Side-chain replacements in a minibinder designed against a DUF86 domain-containing protein

Target, a DUF86 domain-containing protein from Leptolyngbyaceae (possibly one domain of it): MPRDLHSLFDIVHSAELVVQYTNGVLEEDFSTDEQLQDATIRRLLVIGEAAGRISEAGRNELSTIDWPKIRGLRNRLVHEYDNISLEIVWAIAQTEMTDLVSKIKPLLPTEDQLSTEE

Starting binder, 63 residues: NIKIIIIILTEIKEIIPEELTKLDKKIDDDDDDNDEDEEEIDYLVMIQLELIAILYKLKKKLQ

Predicted starting complex, target first:
């Protein structure tokens, strides 16, 4: 767990940013806003890269998270440039990010705990 | 009936993570870069992502 903390913070931070970016946004508006699309996709890429750094022990401790899905999504965004749709990105942003945060964030040290240990 | 379709697709969506975990562990255990297993994982992830999008849209229609 401690060796995975930076990666877990990266996942939660980027997932919360996706939630913030799309808060109050209509799907129609997302589909025409290339800057918002790029920002959202960038956060998903960060999540996938950070997920790849999580140790086997960390993945076992967080076994309710679908790690192959997260890696597979990142791989499709990076390597298969025409195989992912904005509809999929939008659905991920609307449904998957809050679930991911809820599973990881309670296990992370709070700001006060980190300050004490520095 | 949209409610019945949602139930069926949700059941299918919930099976996929278990299958992905089995395939992912098979690759790790063999320490083998088998392209057919990796393609199978990629295909299942594609189906999973499509199901997420379809279910999102269907559930919005019920609102």
């Amino acid at each position: 767990m401690p060796r995975d903390l930076h990666s877990l913070f990266d996942i939660v931070h980027s997932a919360e940013l996706v939630v913030q970016y799309t808060n109050g946004v209509l799907e129609e508006d997302f589909s025409t806003d290339e800057q918002l699309q790029d920002a959202t996709i960038r956060r998903l890429l960060v999540i996938g890269e950070a997920a790849g750094r999580i140790s086997e022990a960390g993945r076992n401790e967080l076994s309710t998270i679908d790690w192959p899905k997260i890696r597979g999504l990142r791989n499709r965004l990076v390597h298969e440039y025409d195989n992912i749709s904005l509809e999929i990105v939008w659905a991920i942003a609307q449904t998957e990010m809050t679930d991911l945060v809820s599973k990881i964030k309670p296990l992370l040290p709070t700001e006060d705990q980190l300050s004490t240990e520095e | 009936n949209i409610k019945i379709i949602i139930i069926i697709l949700t059941e299918i969506k919930e099976i996929i993570p278990e299958e992905l975990t089995k395939l992912d562990k098979k690759i790790d255990d063999d320490d083998d870069d088998n392209d057919e297993d990796e393609e199978e994982i990629d295909y299942l992830v594609m189906i999973q992502l499509e199901l997420i999008a379809i279910l999102y849209k269907l559930k919005k229609k019920l609102q």

The site was a mostly helical surface of the target. The binder's first helix placed P17 against target D66, and L20 and D24 against target P68, with D24 also forming a salt bridge to target R71. Its second helix laid V45 on target G72, M46 on target R76, and L49, I52 and A53 across a largely nonpolar patch that included target L73, I88, A91 and I92. Binder Q48, Y56 and K57 added polar contacts with target D66, W90 and E87, respectively.

All structures and binding outcomes described here were computed from modeled complexes, and none was measured. Each candidate was made from, and compared with, the incumbent, meaning the best binder up to that point.

The predicted verdict on L20M/L49M was reduced binding. In the binder's first helix, M20 kept the contact with target P68 and added K69. In the second, M49 kept target L73 and I88 and added K69 and I92. The wider reach brought no benefit, perhaps because flexible methionine gives up more freedom on binding than leucine does. The starting design remained the incumbent.

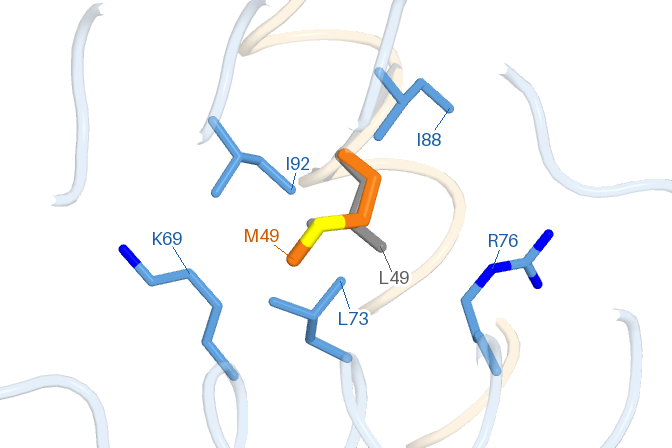
L49M near target K69, L73, R76, I88 and I92, with the old side chain in gray, the new one in orange and target residues in blue. Each close-up shows one of several predicted models, with close polar atoms joined by dashes; only those that persist from model to model count as bonds in the text.

With Q48M/E50I/A53P installed, the binder was predicted to be far inferior, and it was set aside. No reliable complex emerged. In the incumbent, binder Q48 had hydrogen-bonded to target D66, E50 had grazed target I88, and A53 had rested against it. Methionine cannot reproduce that hydrogen bond, and proline interrupts the backbone hydrogen bonding of a helix, so either could have contributed.

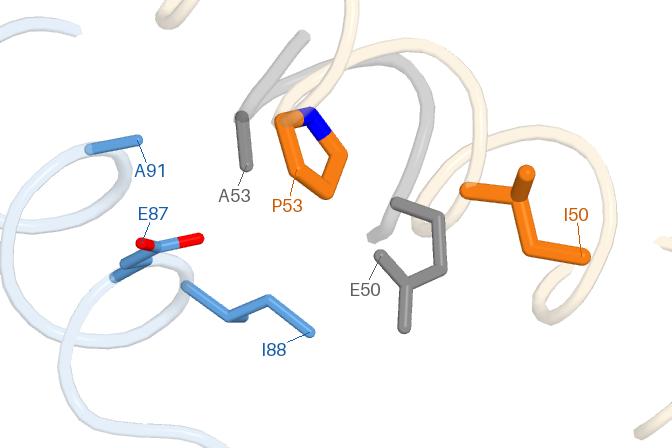
A53P and E50I, laid onto the earlier design's pose, with target E87, I88 and A91.

Per the model, L20M/Q48R probably lowered affinity sharply. This candidate also lacked a dependable pose and was not kept. Binder Q48 had lain between target D66 and K69, where arginine might pair with the former but be repelled by the latter. Its effect could not be separated from that of methionine at the contact with target P68.

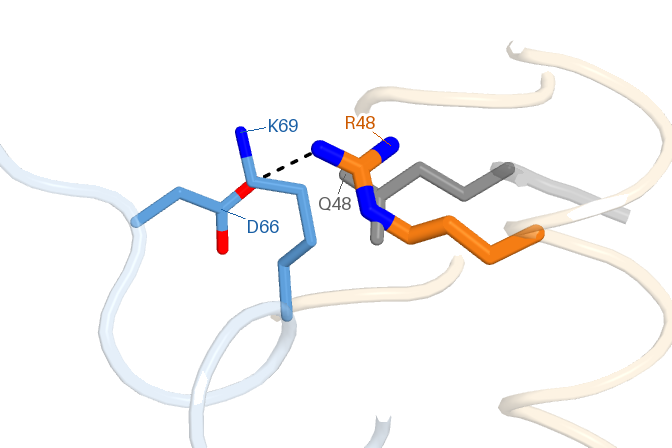
Q48R with target D66 and K69.

When N1S/M46G was put into the binder, predicted affinity rose, and this candidate became the incumbent. Binder position 1 had no lasting target contact in either form. M46 had lain against target R76, which glycine only brushed, and binder D42 gained a salt bridge to that arginine. Removing the methionine may have let the charges meet, although M46G was not tested alone.

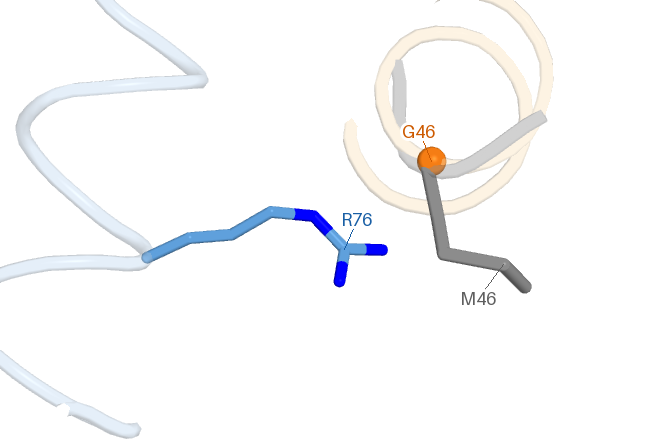
M46G with target R76.

Our calculations indicated that L49P/A53N strongly disfavored complex formation, and the incumbent stood. The model could not place this binder with confidence. Binder L49 had covered target L73 and I88, with A53 also on I88 one helical turn away. Proline probably distorted the helix, while asparagine would have brought a polar amide onto a nonpolar surface.

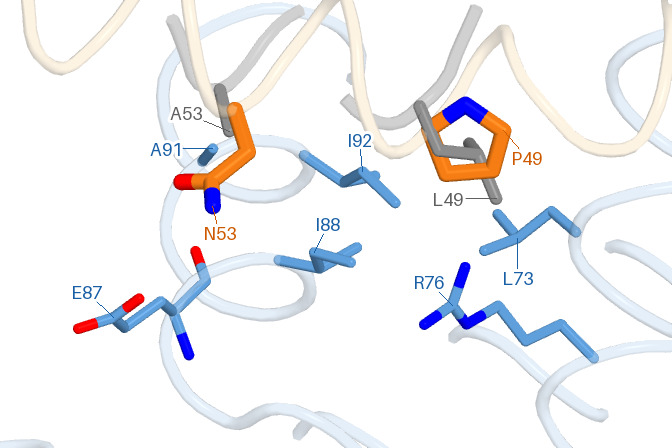
L49P and A53N with target L73, R76, E87, I88, A91 and I92.

In the event of V45Q, affinity was expected to decrease greatly, so valine was retained. Glutamine still lay on target G72 and added a hydrogen bond to the backbone of target P68. However, binder D24 lost its contact with P68, and binder D28 lost a salt bridge to target R59. The flat surface at a glycine allows a close approach, and the longer, polar side chain may have displaced the binder's first helix.

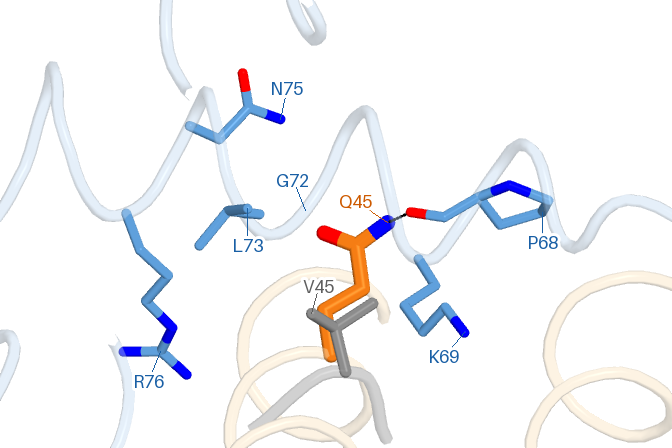
V45Q with target P68, K69, G72, L73, N75 and R76.

The computed verdict on V45G/K57S was greatly reduced binding, with no trustworthy pose, and neither replacement was kept. Glycine removed the binder side chain that had covered target G72, and it also tends to loosen helices. Serine removed the charge that had paired with target E87. The candidate thus gave up contacts at both ends of the second helix's binding face, and their separate costs were unknown.

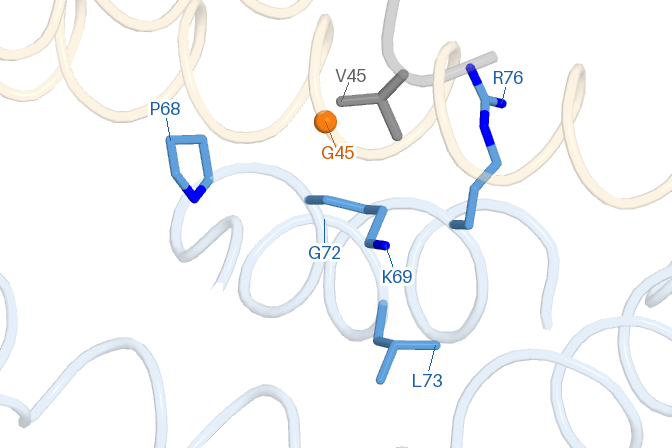
V45G with target P68, K69, G72, L73 and R76.

With Q48W installed, the binder was predicted to be far inferior, and it was discarded. This replacement alone was enough to leave the model without a credible complex. Binder Q48 had hydrogen-bonded to target D66 and lain along target K69, and a large, rigid indole was probably a poor fit between those charged side chains.

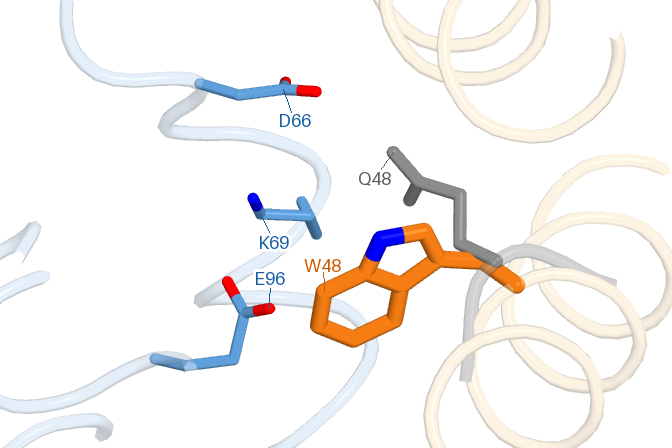
Q48W with target D66, K69 and E96.

Per the model, L20V/I52W probably lowered affinity by a wide margin, leaving the incumbent in place. No pose was well supported. Binder L20 had touched target P68, and I52 had sat against target A91 and E96. Tryptophan may have been too bulky where the helices met closely, though the shorter valine at position 20 could also have mattered.

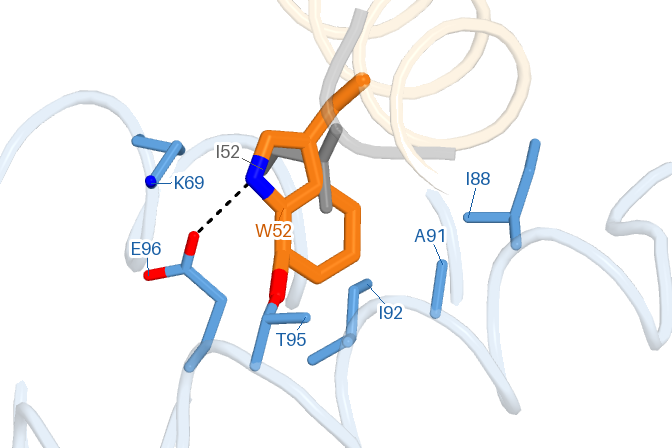
I52W with target K69, I88, A91, I92, T95 and E96.

When I52M was put into the binder, predicted affinity fell, and isoleucine stayed. Methionine preserved the contacts with target A91 and E96 and added I92, but binder L49 lost its contact with target L73. A compact, branched side chain at position 52 appeared to seat this stretch of helix better than a longer, flexible one.

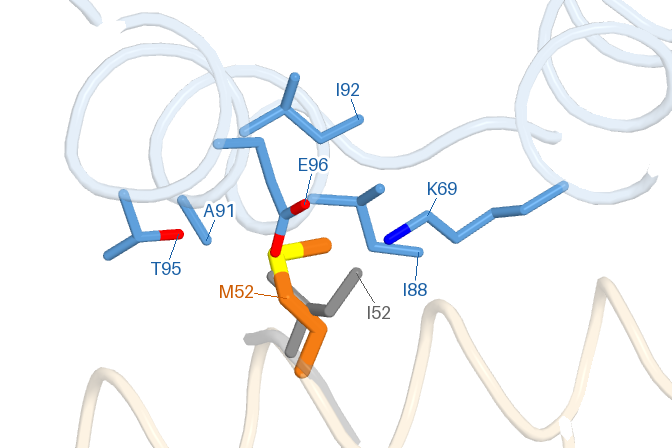
I52M with target K69, I88, A91, I92, T95 and E96.

Our calculations indicated that L20M/D42E disfavored complex formation, and the pair was dropped. Binder M20 again touched target K69 as well as P68. Binder E42 kept a backbone hydrogen bond with target R76, gained a hydrogen bond to N75 and no longer lay near the like-charged E80, but it lost the salt bridge to R76. The bridge from binder D28 to target R59 also disappeared. The shorter aspartate may have positioned its charge better.

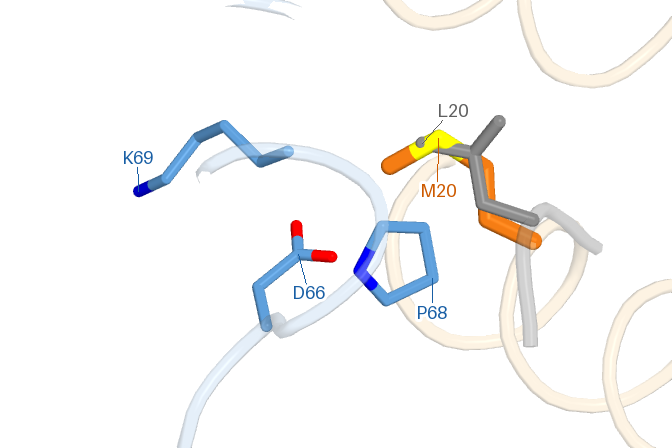
L20M with target D66, P68 and K69.

In the event of I52L/K57G, affinity was predicted to decrease, and the incumbent was unchanged. Binder L52 touched target I92 in addition to A91 and E96. G57 made no persistent contact, whereas lysine had both lain against target E87 and formed a salt bridge with it. Losing that pair was a plausible cause, but the altered branching at position 52 could not be excluded.

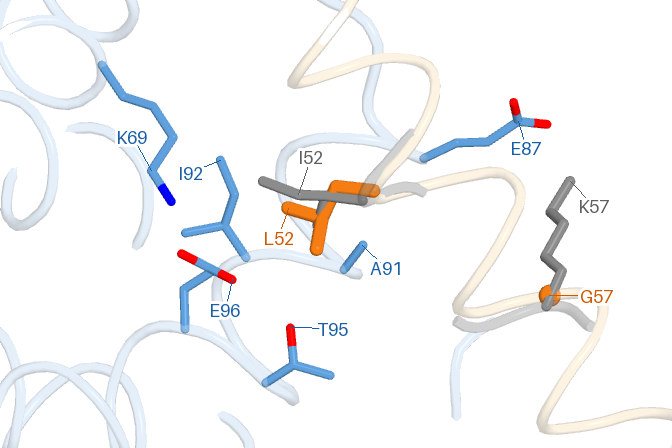
I52L and K57G with target K69, E87, A91, I92, T95 and E96.

The modeled verdict on Q48E was improved binding, and it was carried into a new incumbent. Glutamate still lay along target K69, but the hydrogen bond to target D66 gave way to a close approach of like charges. Elsewhere, binder E50 settled against target I88. These contacts did not fully explain the gain. One inference was that a glutamine-sized acid suited the neighboring lysine, consistent with the poor predictions for candidates bearing methionine, arginine or tryptophan here.

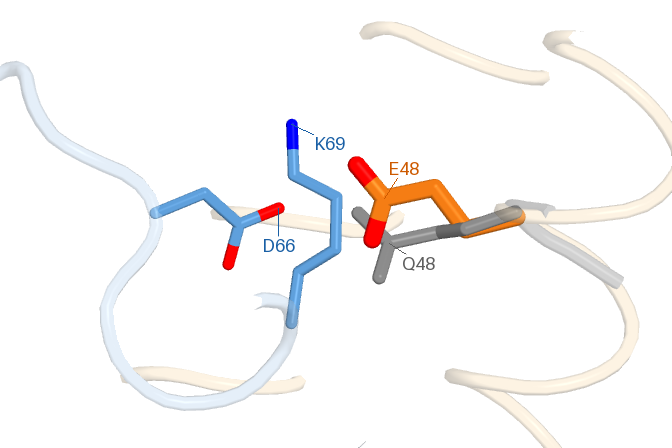
Q48E with target D66 and K69.

With P17D/K25E/D42S installed, the binder was predicted to be inferior, and it was not adopted. Binder P17 had rested on target D66, where D17 now set acid beside acid. E25 lost a faint contact with target N60, and S42 kept the backbone hydrogen bond with target R76 but not the salt bridge. Binder K13 also came near the like-charged target K69, and binder D28 lost its bridge to target R59. Several electrostatic changes therefore looked unfavorable, and none could be singled out.

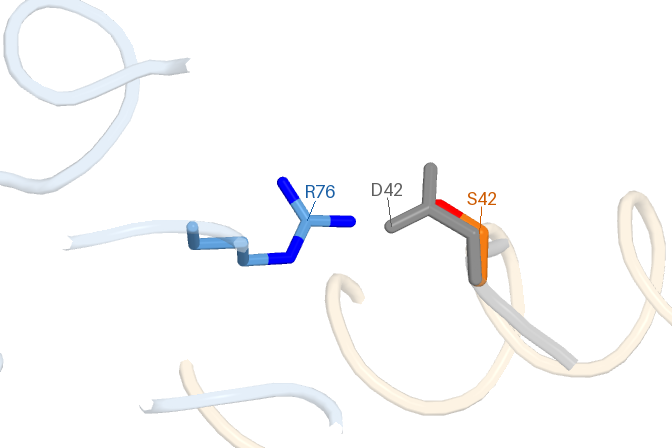
D42S with target R76.

Per the model, L20F/A53V probably lowered affinity, and the incumbent held. Both larger side chains reached further, binder F20 to target D66 as well as P68, and V53 to target E87 as well as I88. Meanwhile binder D24 lost both target P68 and its salt bridge to R71, and binder D28 lost its bridge to target R59. The added bulk may have shifted the first helix out of position.

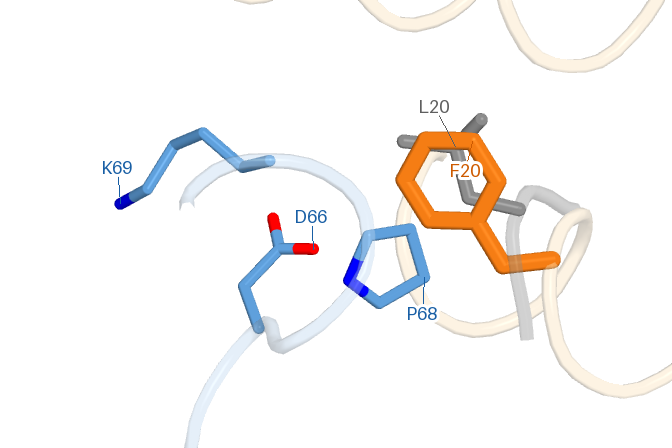
L20F with target D66, P68 and K69.

When I15K/T21S/D24Q was put into the binder, predicted affinity rose, and all three replacements were carried forward. Binder position 15 had no regular target contact before or after, and S21 gave up a marginal one with target P68. Q24 stayed on P68 but lost the salt bridge to target R71, while binder D28 came near the like-charged target E56. The contacts offered no clear reason for the improvement, though they suggested that the R71 bridge was dispensable.

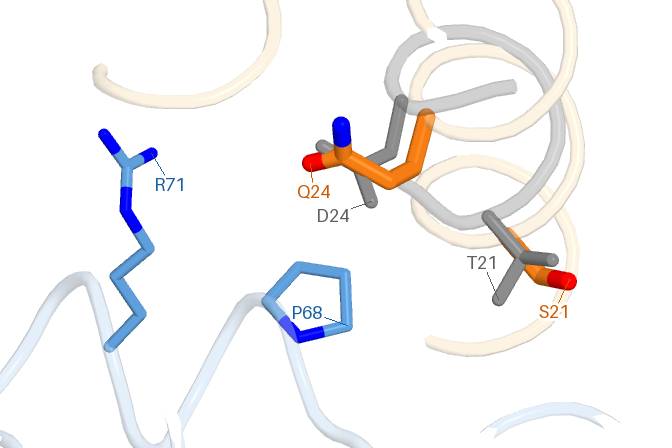
D24Q and T21S with target P68 and R71.

Our calculations indicated that E19R/L20N/D30G favored complex formation, making this candidate the incumbent. Binder position 19 and loop position 30 had no sustained target contact in either form. N20 kept the contact that leucine had made with target P68, binder V45 gained one with the same proline, and binder D28 came to rest against target E56. A compact polar residue at position 20 may have allowed closer seating, but the other two replacements also made the acidic binder less negative and could have contributed.

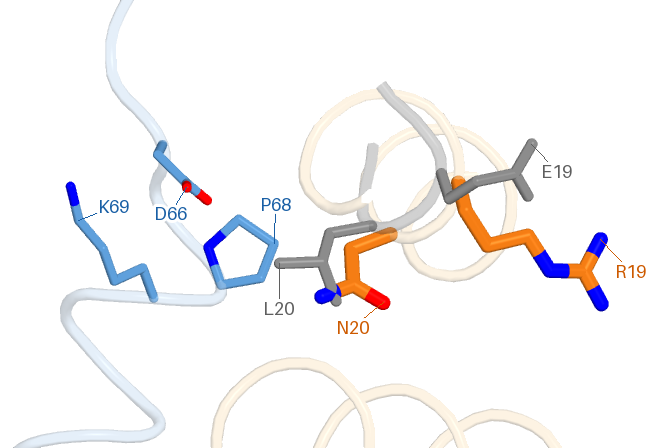
L20N and E19R with target D66, P68 and K69.

In the event of Q24R/L49M, affinity was expected to decrease markedly, and the candidate was rejected. Binder Q24 had grazed target R71, whereas arginine, bearing the same charge as R71, made no stable contact. Binder M49 kept target L73 and I88 but exchanged K69 for R76. Binder I52 moved from target I92 to A91, and binder D28 left target E56. The pattern suggested a shift of the whole interface, to which either replacement could have contributed.

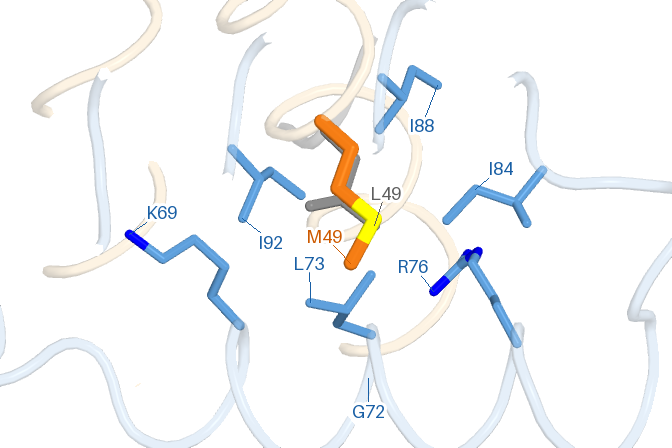
L49M with target K69, G72, L73, R76, I84, I88 and I92.

The best design overall combined N1S/I15K/E19R/L20N/T21S/D24Q/D30G/M46G/Q48E. It had a confidently modeled interface and was predicted to bind far better than the starting design.

Final binder: SIKIIIIILTEIKEKIPERNSKLQKKIDDGDDDNDEDEEEIDYLVGIELELIAILYKLKKKLQ

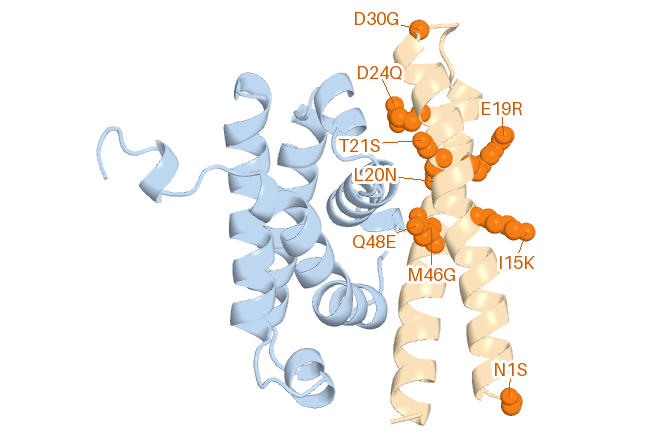
The whole final complex, with the target in pale blue, the binder in pale orange and the side chains that differ from the start as orange spheres.

The predictions favored a binder whose second helix carried the interface with modestly sized nonpolar side chains: V45 on target P68, K69 and G72, L49 on target K69, L73 and I88, I52 on target I92, and A53 on target I88. Binder Y56 lay against target W90, A91, Q94 and T95 and hydrogen-bonded to W90, although it was never varied. Around this core, the favored designs paired binder D42 with target R76, binder K57 with target E87 and binder D28 with target R59, and placed glutamate at binder position 48 beside target K69. They also had glycine at position 46, proline at 17 against target D66 and asparagine at 20 against target P68.

On the evidence of single replacements, the predictions argued against glutamine at binder position 45, tryptophan at 48 and methionine at 52. Less directly, they discouraged proline within the second helix, methionine at 49, larger side chains at 20 and 53, and loss of the salt bridges at 42 and 57. Longer side chains often touched more of the target yet belonged to candidates with weaker predicted binding, so the models favored a close fit that preserved neighboring contacts over greater reach.